Target, a class-I glutamine amidotransferase from Akkermansia (possibly a single domain): MSQPNVWIIDHRDSFTWNLAELVRMTGMAVPRVVSNESPELEQAVQAGEKLILSPGPGTVEDACHRATFRLLDRLPRFTPVLGVCLGHQILGVRFGARLEHLSRPLHGAREVICRTEQCPLLEGLPEQFPAALYHSWRLAAFPWPAELIVTARDSGKNVQAIRHRHLPLYGIQFHPESILTPDGEALLRNFLSLPAGSREKRRIK

Starting design, an 81-residue minibinder: MRENIEFPGRRRLFRLVMRIVRDKGGKPDKEEKEKIEELLREAREEVKEVLRTSKDEFDRRHAKDVLDFMKNVDKYILGKN

Structure prediction before any mutation:
């Protein structure tokens, strides 16, 4: 049976293929991995198809990430987007959040994530759940932009999950594709279950 | 699209391990433990080859990330220290 596509924008990250494999394991979508440097990037985005922004090296402001910001500006209006780690930070910054640098990078840290607001992405997950962290940057908790809602934090009150107030745009700082994030597949199923975007019924020529 | 180095044994290991996490709370039976050990050996050989032959910093970093994944499998799935 034909499954819908989900596009994964690869920011040259070693975890991208684990994320793709996790999508395959759900049985809900066919993952299509596209490099953030591909000239075909903007052509890959189809009305109604979902998009995942992979983790990646560096900071959001690096020149190699500009194509992802342009993609976000050109998406069909209600395209569901999930940003993971770097992708979460790109979404946050796109809508007015600030980045801050960690004094010590996190590499395979296990942290407890606490849900703070209703979110379709987190539906059915425990109120507190463990997750893997692999990052040197995070979204600053203050000042916070009006268009984004923080949906989960760690024990230190740091932002760990966000959603856009009106659009189906979600970000998570933690890695759902890690064995240290046991609820990661369930989270991905929630994302893949979201309604198709604002796509009209297809017209027959 | 850039071709990233792939680790086929690691991919099979990932799928098996994550299925066990999903379906069995991360608690493999005897046959699953034996298969995990086999796939760990395959993944280890893949990593050794990359670290021996590649000068690409991304590929070498990816190989080290695979080692970290394997260490987590030993610790959290197989119960080793």
């Amino acid at each position: 049976m034909s499954q819908p596509n989900v596009w994964i924008i690869d920011h040259r990250d070693s975890f991208t293929w684990n994320l793709a494999e996790l999508v395959r394991m759900t049985g809900m979508a066919v993952p299509r991995v596209v490099s953030n440097e591909s000239p075909e990037l903007e052509q890959a985005v189809q009305a109604g198809e979902k998009l995942i922004l992979s983790p990646g090296p560096g900071t959001v402001e690096d020149a190699c990430h500009r194509a992802t910001f342009r993609l976000l500006d050109r998406l069909p209006r209600f395209t569901p987007v999930l940003g993971v780690c770097l992708g979460h930070q790109i979404l946050g910054v796109r809508f007015g959040a600030r980045l801050e640098h960690l004094s010590r990078p996190l590499h395979g840290a296990r942290e407890v994530i606490c849900r703070t607001e209703q979110c379709p992405l987190l539906e059915g997950l425990p109120e507190q759940f463990p997750a893997a962290l692999y990052h040197s940057w995070r979204l600053a908790a203050f000042p916070w932009p009006a268009e984004l809602i923080v949906t989960a934090r760690d024990s230190g009150k740091n932002v760990q999950a966000i959603r856009h107030r009106h659009l189906p745009l979600y970000g998570i700082q933690f890695h759902p594709e890690s064995i240290l994030t046991p609820d990661g597949e369930a989270l991905l199923r929630n994302f893949l279950s979201l309604p198709a975007g604002s796509r009209e019924k297809r017209r027959i020529k | 699209m850039r071709e990233n180095i792939e680790f086929p044994g690691r991919r099979r290991l990932f799928r098996l391990v994550m299925r066990i996490v999903r379906d069995k709370g991360g608690k493999p039976d005897k046959e699953e433990k034996e298969k995990i050990e086999e796939l760990l050996r395959e993944a280890r050989e893949e990593v050794k080859e990359v670290l021996r032959t590649s000068k690409d910093e991304f590929d070498r970093r990816h190989a080290k990330d695979v080692l970290d994944f394997m260490k987590n499998v030993d610790k959290y799935i197989l119960g080793k220290n």

The site combines exposed hydrophobic side chains on the target (Trp17, Met25, Ile179, Leu180) with polar and charged ones (Arg12, Ser14, Asn18, Glu21, Glu185). The binder meets it with its N-terminal loop and helices 1 and 3. All structures and outcomes here come from computational predictions of the interface, not from measurements.

## Variant 1: F14K, D65Y

Introducing F14K and D65Y sharply lowers predicted affinity. In the starting binder, Phe14 in helix 1 lies against the target's Asn18, Glu21 and Met25, while Asp65 in helix 3 hydrogen-bonds to target Ser14. The variant cannot be placed reliably, so its contacts are unknown. Putting a charge where a ring was packed is a plausible cost, but the edits aren't separated.

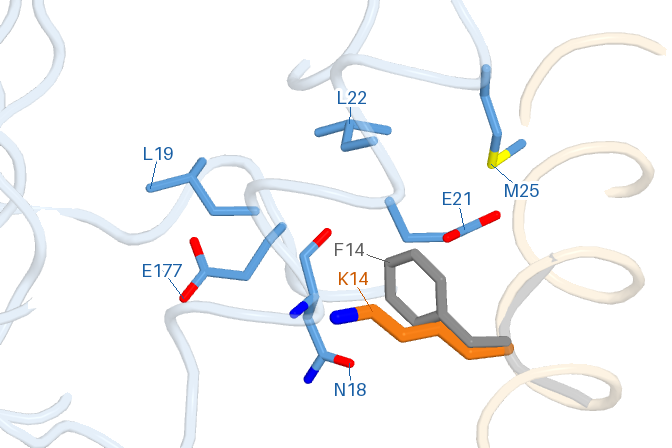
F14K overlaid on the earlier pose near target Asn18, Glu21 and Met25, with the old side chain gray, the new one orange and target residues blue. Here and below, any dashes link polar atoms that lie close in one sampled model; some don't hold up in repeat predictions, and the text doesn't count them.

## Variant 2: M1E, V17F

With M1E and V17F, predicted affinity is compromised. The binder's first residue only grazes target Val33, whether Met or Glu. In helix 1, Phe17 reaches target Ile179 more fully than valine does, but neighbouring Met18 loses target Ser178. The larger ring may disturb the fit, though the contacts don't settle it.

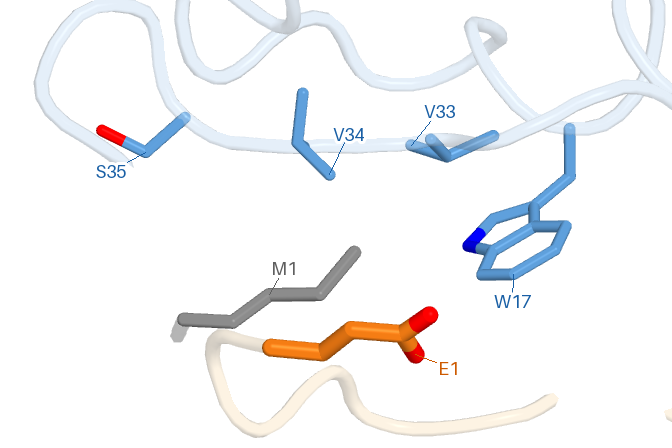
M1E with target Trp17, Val33, Val34 and Ser35.

## Variant 3: N4A, F58Q

The model suggests that N4A and F58Q leave binding about where it is. Ala4 in the binder's loop rests on target Trp17, as Asn4 does. Gln58 in helix 3 gives up the phenylalanine's contact with target Arg12, so that contact seems to contribute little. The starting design stays.

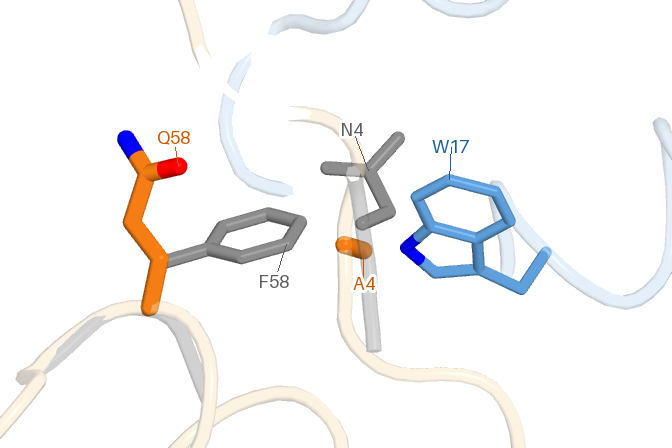
N4A and F58Q near target Trp17, with the old binder overlaid on the new pose.

## Variant 4: M1Q, N72D

Introducing M1Q and N72D keeps predicted affinity about level, and neither is retained. Binder Gln1 loses the methionine's faint touch on target Val33 and Val34. In helix 3, Asn72 sits against target Ile179, whereas Asp72 only brushes it and Tyr134. Both positions look peripheral in this design.

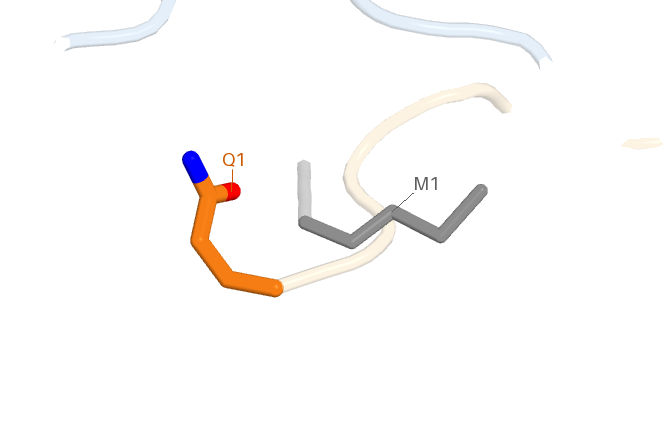
M1Q, with the old binder overlaid on the new pose and no target residue close enough to draw.

## Variant 5: M1F, R19W, V21L

For M1F, R19W and V21L, predicted affinity drops. Binder Phe1 gains target Ser35, but Trp19 in helix 1 skims target Met25 just as the arginine does. Leu21 trades the valine's contact with target Pro182 for Ile179, and binder Met18 again loses target Ser178. The added bulk seems to rearrange the packing without improving it.

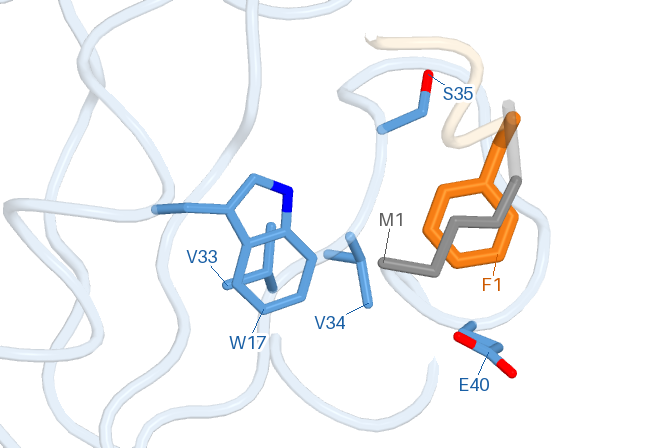
M1F with target Trp17, Val33, Val34, Ser35 and Glu40.

## Variant 6: R15Y, F58L, F69Y

The modeled complex suggests that R15Y, F58L and F69Y tighten binding, making this the best design so far. Binder Tyr15 keeps target Met25 but gives up the arginine's salt bridge to Glu21. Leu58 lies on target Trp17, where the phenylalanine met Arg12. Tyr69 in helix 3 packs against target Asn18 and Ile179, while Phe69 hardly reached Ile179.

Better coverage of hydrophobic surface may explain the gain. Binder Met18 loses target Ser178 here too, so that loss alone is unlikely to explain the earlier drops.

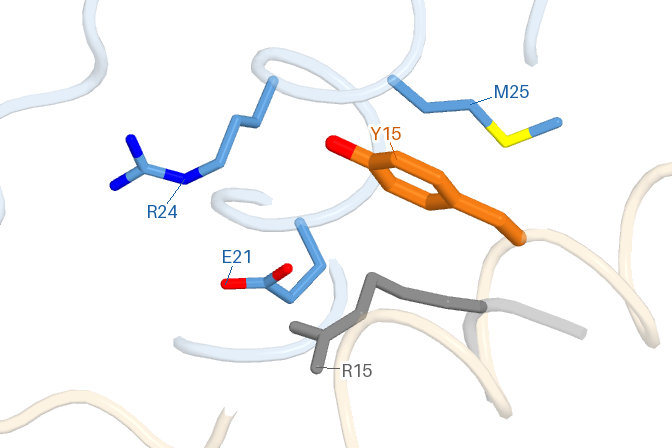
R15Y with target Glu21, Arg24 and Met25.

## Variant 7: Y15K, D65Y

Introducing Y15K and D65Y raises predicted affinity, and both carry forward. Binder Lys15 still lies on target Met25, presumably through its methylenes. Tyr65 covers target Asp13 as well as the Ser14 and Trp17 that the aspartate touched, and it removes a negative charge near Asp13. Binder Arg10 swaps a hydrogen bond to target Asn18 for a salt bridge to Glu21.

Since D65Y is accommodated here, F14K becomes the likelier cause of the drop in variant 1.

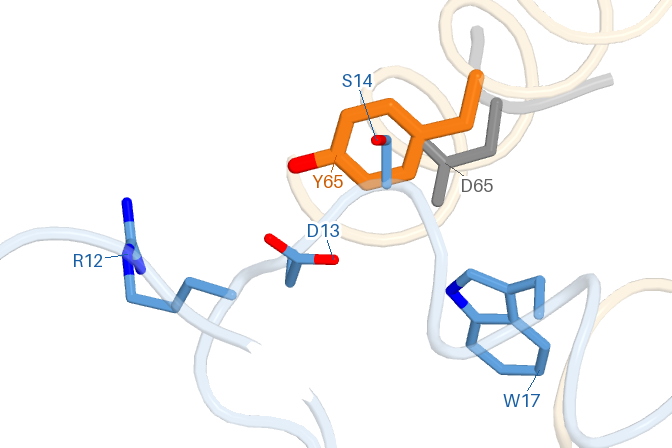
D65Y with target Arg12, Asp13, Ser14 and Trp17.

## Variant 8: N4D, Y65K, Y69H

With N4D, Y65K and Y69H, predicted affinity is severely compromised. Binder Asp4 and Lys65 both lose target Trp17, and His69 keeps only a slight touch on target Ile179. Lys65 forms a salt bridge to target Asp13, and binder Lys15 replaces Arg10 in pairing with target Glu21. These ion pairs apparently can't make up for uncovering hydrophobic surface.

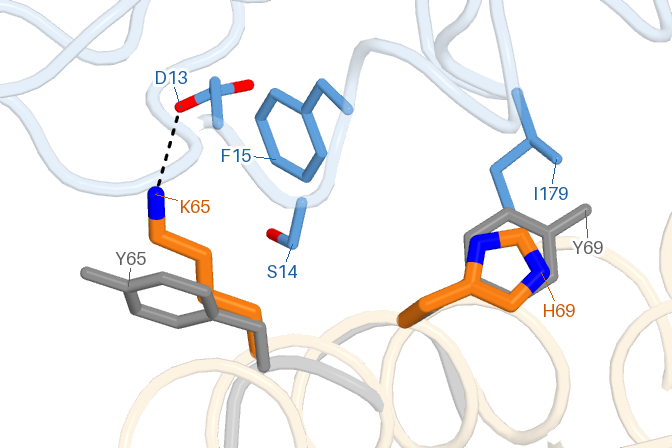
Y65K and Y69H near target Asp13, Ser14, Phe15 and Ile179, with the old binder overlaid on the new pose.

## Variant 9: R11H, Y69F

In the model, R11H and Y69F make little difference to binding and aren't kept. In helix 1, His11 replaces the arginine's salt bridge to target Glu21 with a hydrogen bond and eases the like-charge pairing with target Arg24, which may be an even trade. Binder Phe69 covers target Ile179 and Asn18, suggesting the hydroxyl is dispensable there.

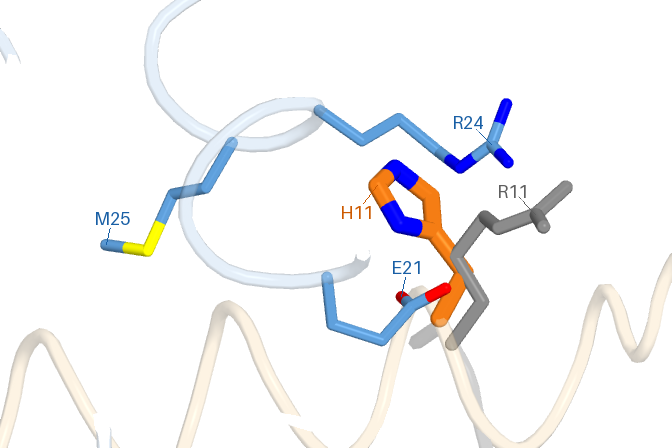
R11H with target Glu21, Arg24 and Met25.

## Variant 10: V17L, I77V

Introducing V17L and I77V lowers predicted affinity. In the best design so far, binder Val17 and Ile77 (helix 3) both press on target Ile179. Leu17 scarcely reaches it, and the shorter Val77 has no lasting contact. Binder Tyr69 also loses Ile179, and Val21 loses target Pro182. This patch appears sensitive to shape, even when the replacements stay hydrophobic.

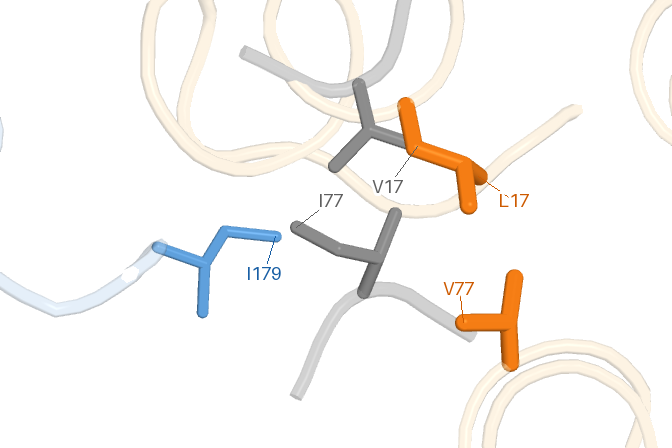
V17L and I77V with target Ile179.

## Variant 11: M1L, R11Y

For M1L and R11Y, predicted affinity falls steeply. Binder Met1 by now packs on target Trp7 and Glu40, with a backbone hydrogen bond to Glu40, and Leu1 keeps only the Glu40 packing. Binder Tyr11 touches target Glu21 but loses the salt bridge and the Arg24 contact. Binder Arg10 loses its bridge too, so the cost may come from an unpaired Glu21, the looser terminus or both.

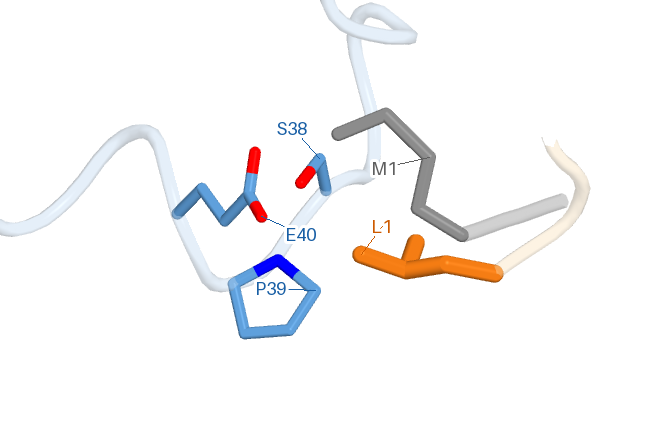
M1L near target Ser38, Pro39 and Glu40, with the old binder overlaid on the new pose.

## Variant 12: K15R, Y76R

The modeled complex suggests that K15R and Y76R don't appreciably change binding, so neither stays. Binder Arg15 lies on target Met25, as lysine does. Arg76 in helix 3 keeps the tyrosine's contacts with target Ile179 and Leu180 and hydrogen-bonds to the Gly108 backbone. That gain may be offset by its nearness to target Arg110, and by binder Met18 and Tyr69 losing Ile179.

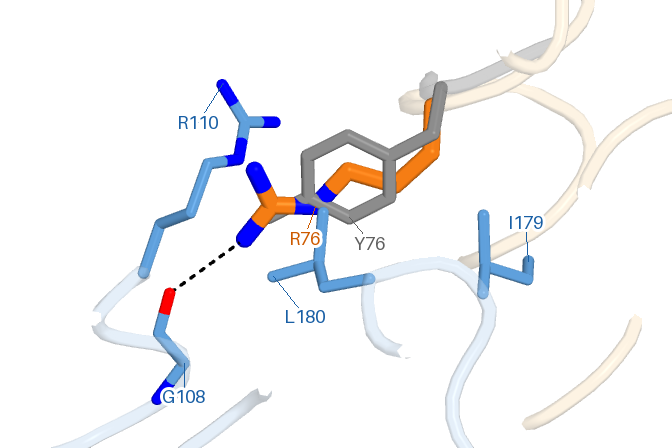
Y76R with target Gly108, Arg110, Ile179 and Leu180.

## Variant 13: R11H, L58F

Introducing R11H and L58F raises predicted affinity, giving a new best design so far. Binder His11 again hydrogen-bonds to target Glu21 without the arginine's repulsion from Arg24. Leu58 has had no stable contact in the design being edited, whereas the restored Phe58 packs on target Trp17, Val33 and Ser35.

R11H brought no net gain in variant 9, which points toward Phe58, though neither edit is tested alone. The same ring met target Arg12 at the start, so its value probably depends on its surroundings.

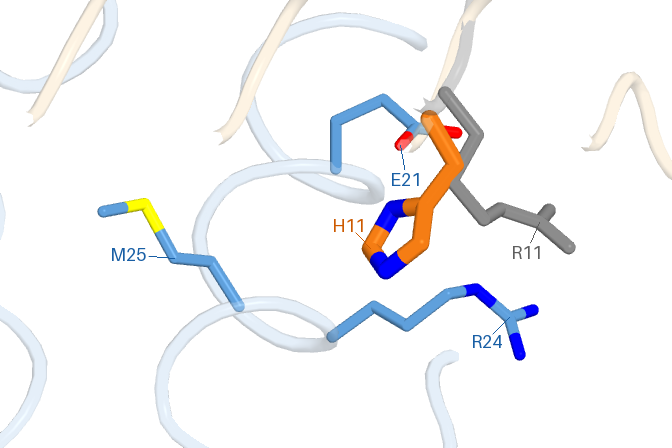
R11H with target Glu21, Arg24 and Met25.

## Variant 14: E3Y, Y65F

With E3Y and Y65F, predicted affinity is heavily compromised. Binder Phe65 keeps the tyrosine's packing but, lacking a hydroxyl, loses a hydrogen bond to the target's Arg12 backbone. In the binder's loop, Glu3 only grazes target Arg32, while Tyr3 moves onto Trp17 and Val33. It seems to displace binder Asn4, which loses Trp17 and a hydrogen bond to the Val33 backbone. Either edit could be responsible.

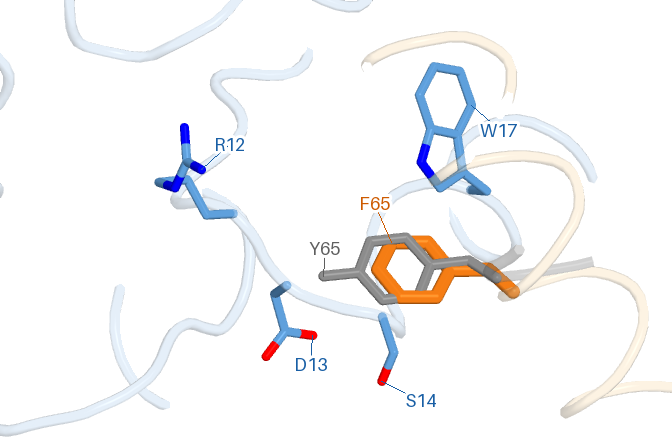
Y65F with target Arg12, Asp13, Ser14 and Trp17.

## Variant 15: E3D, Y76N

The model suggests that E3D and Y76N leave binding much the same, and they aren't adopted. Binder Asp3 turns the faint contact with target Arg32 into a salt bridge. Asn76 touches target Ile179 in place of the tyrosine's Leu180, while binder Tyr69 loses Ile179. The changes may cancel, or each may be minor.

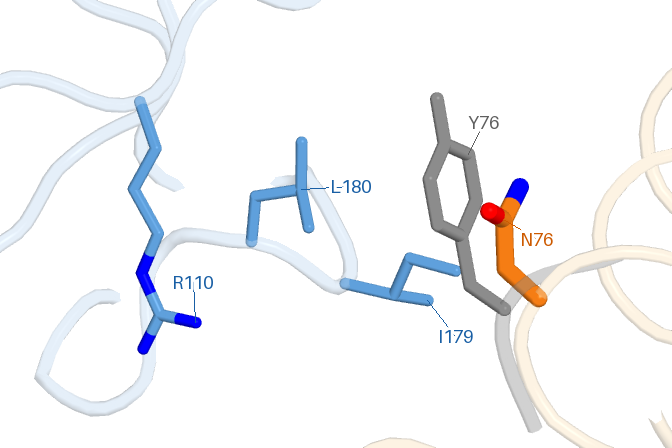
Y76N with target Arg110, Ile179 and Leu180.

## What the target wants

The overall best is variant 13, predicted to bind far better than the start through the net edits R11H, R15K, D65Y and F69Y: MRENIEFPGRHRLFKLVMRIVRDKGGKPDKEEKEKIEELLREAREEVKEVLRTSKDEFDRRHAKYVLDYMKNVDKYILGKN

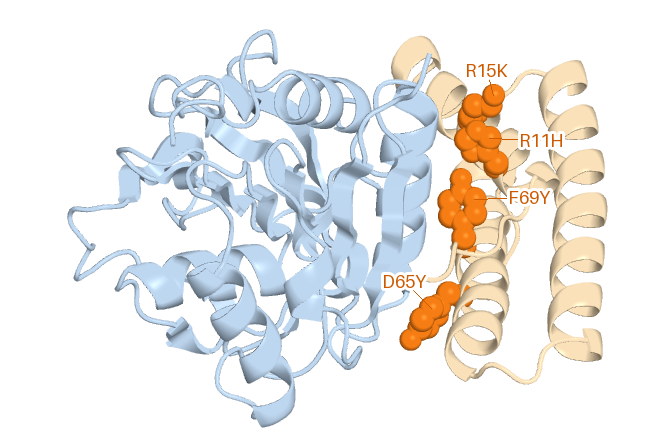
The final complex, target pale blue and binder pale orange, with side chains that differ from the start as orange spheres.

The predictions favor aromatic cover for target Trp17, supplied by binder Phe58 and Tyr65 alongside Asn4 and His62. Tyrosine suits position 65 because it also hydrogen-bonds to the target backbone. Around target Ile179, they favor a close hydrophobic fit from binder Val17, Val21, Ile77 and Tyr or Phe at 69.

On helix 1, they favor keeping Phe14 against the target's Asn18, Glu21, Leu22 and Met25, with a long side chain at 15 also covering Met25. Target Glu21 appears to want polar partners, here binder Arg10 and His11. Binder Met1 on target Trp7 and binder Arg22 paired with target Glu185 complete the edges, while position 76 tolerates varied side chains.

The predictions argue against lysine at binder positions 14 or 65, larger residues at 17, a shorter one at 77, and bulk that displaces Asn4. Each was tried alongside other edits, so these cautions are inferences. Above all, the predictions disfavor trading the packing on target Trp17 and Ile179 for a surface salt bridge.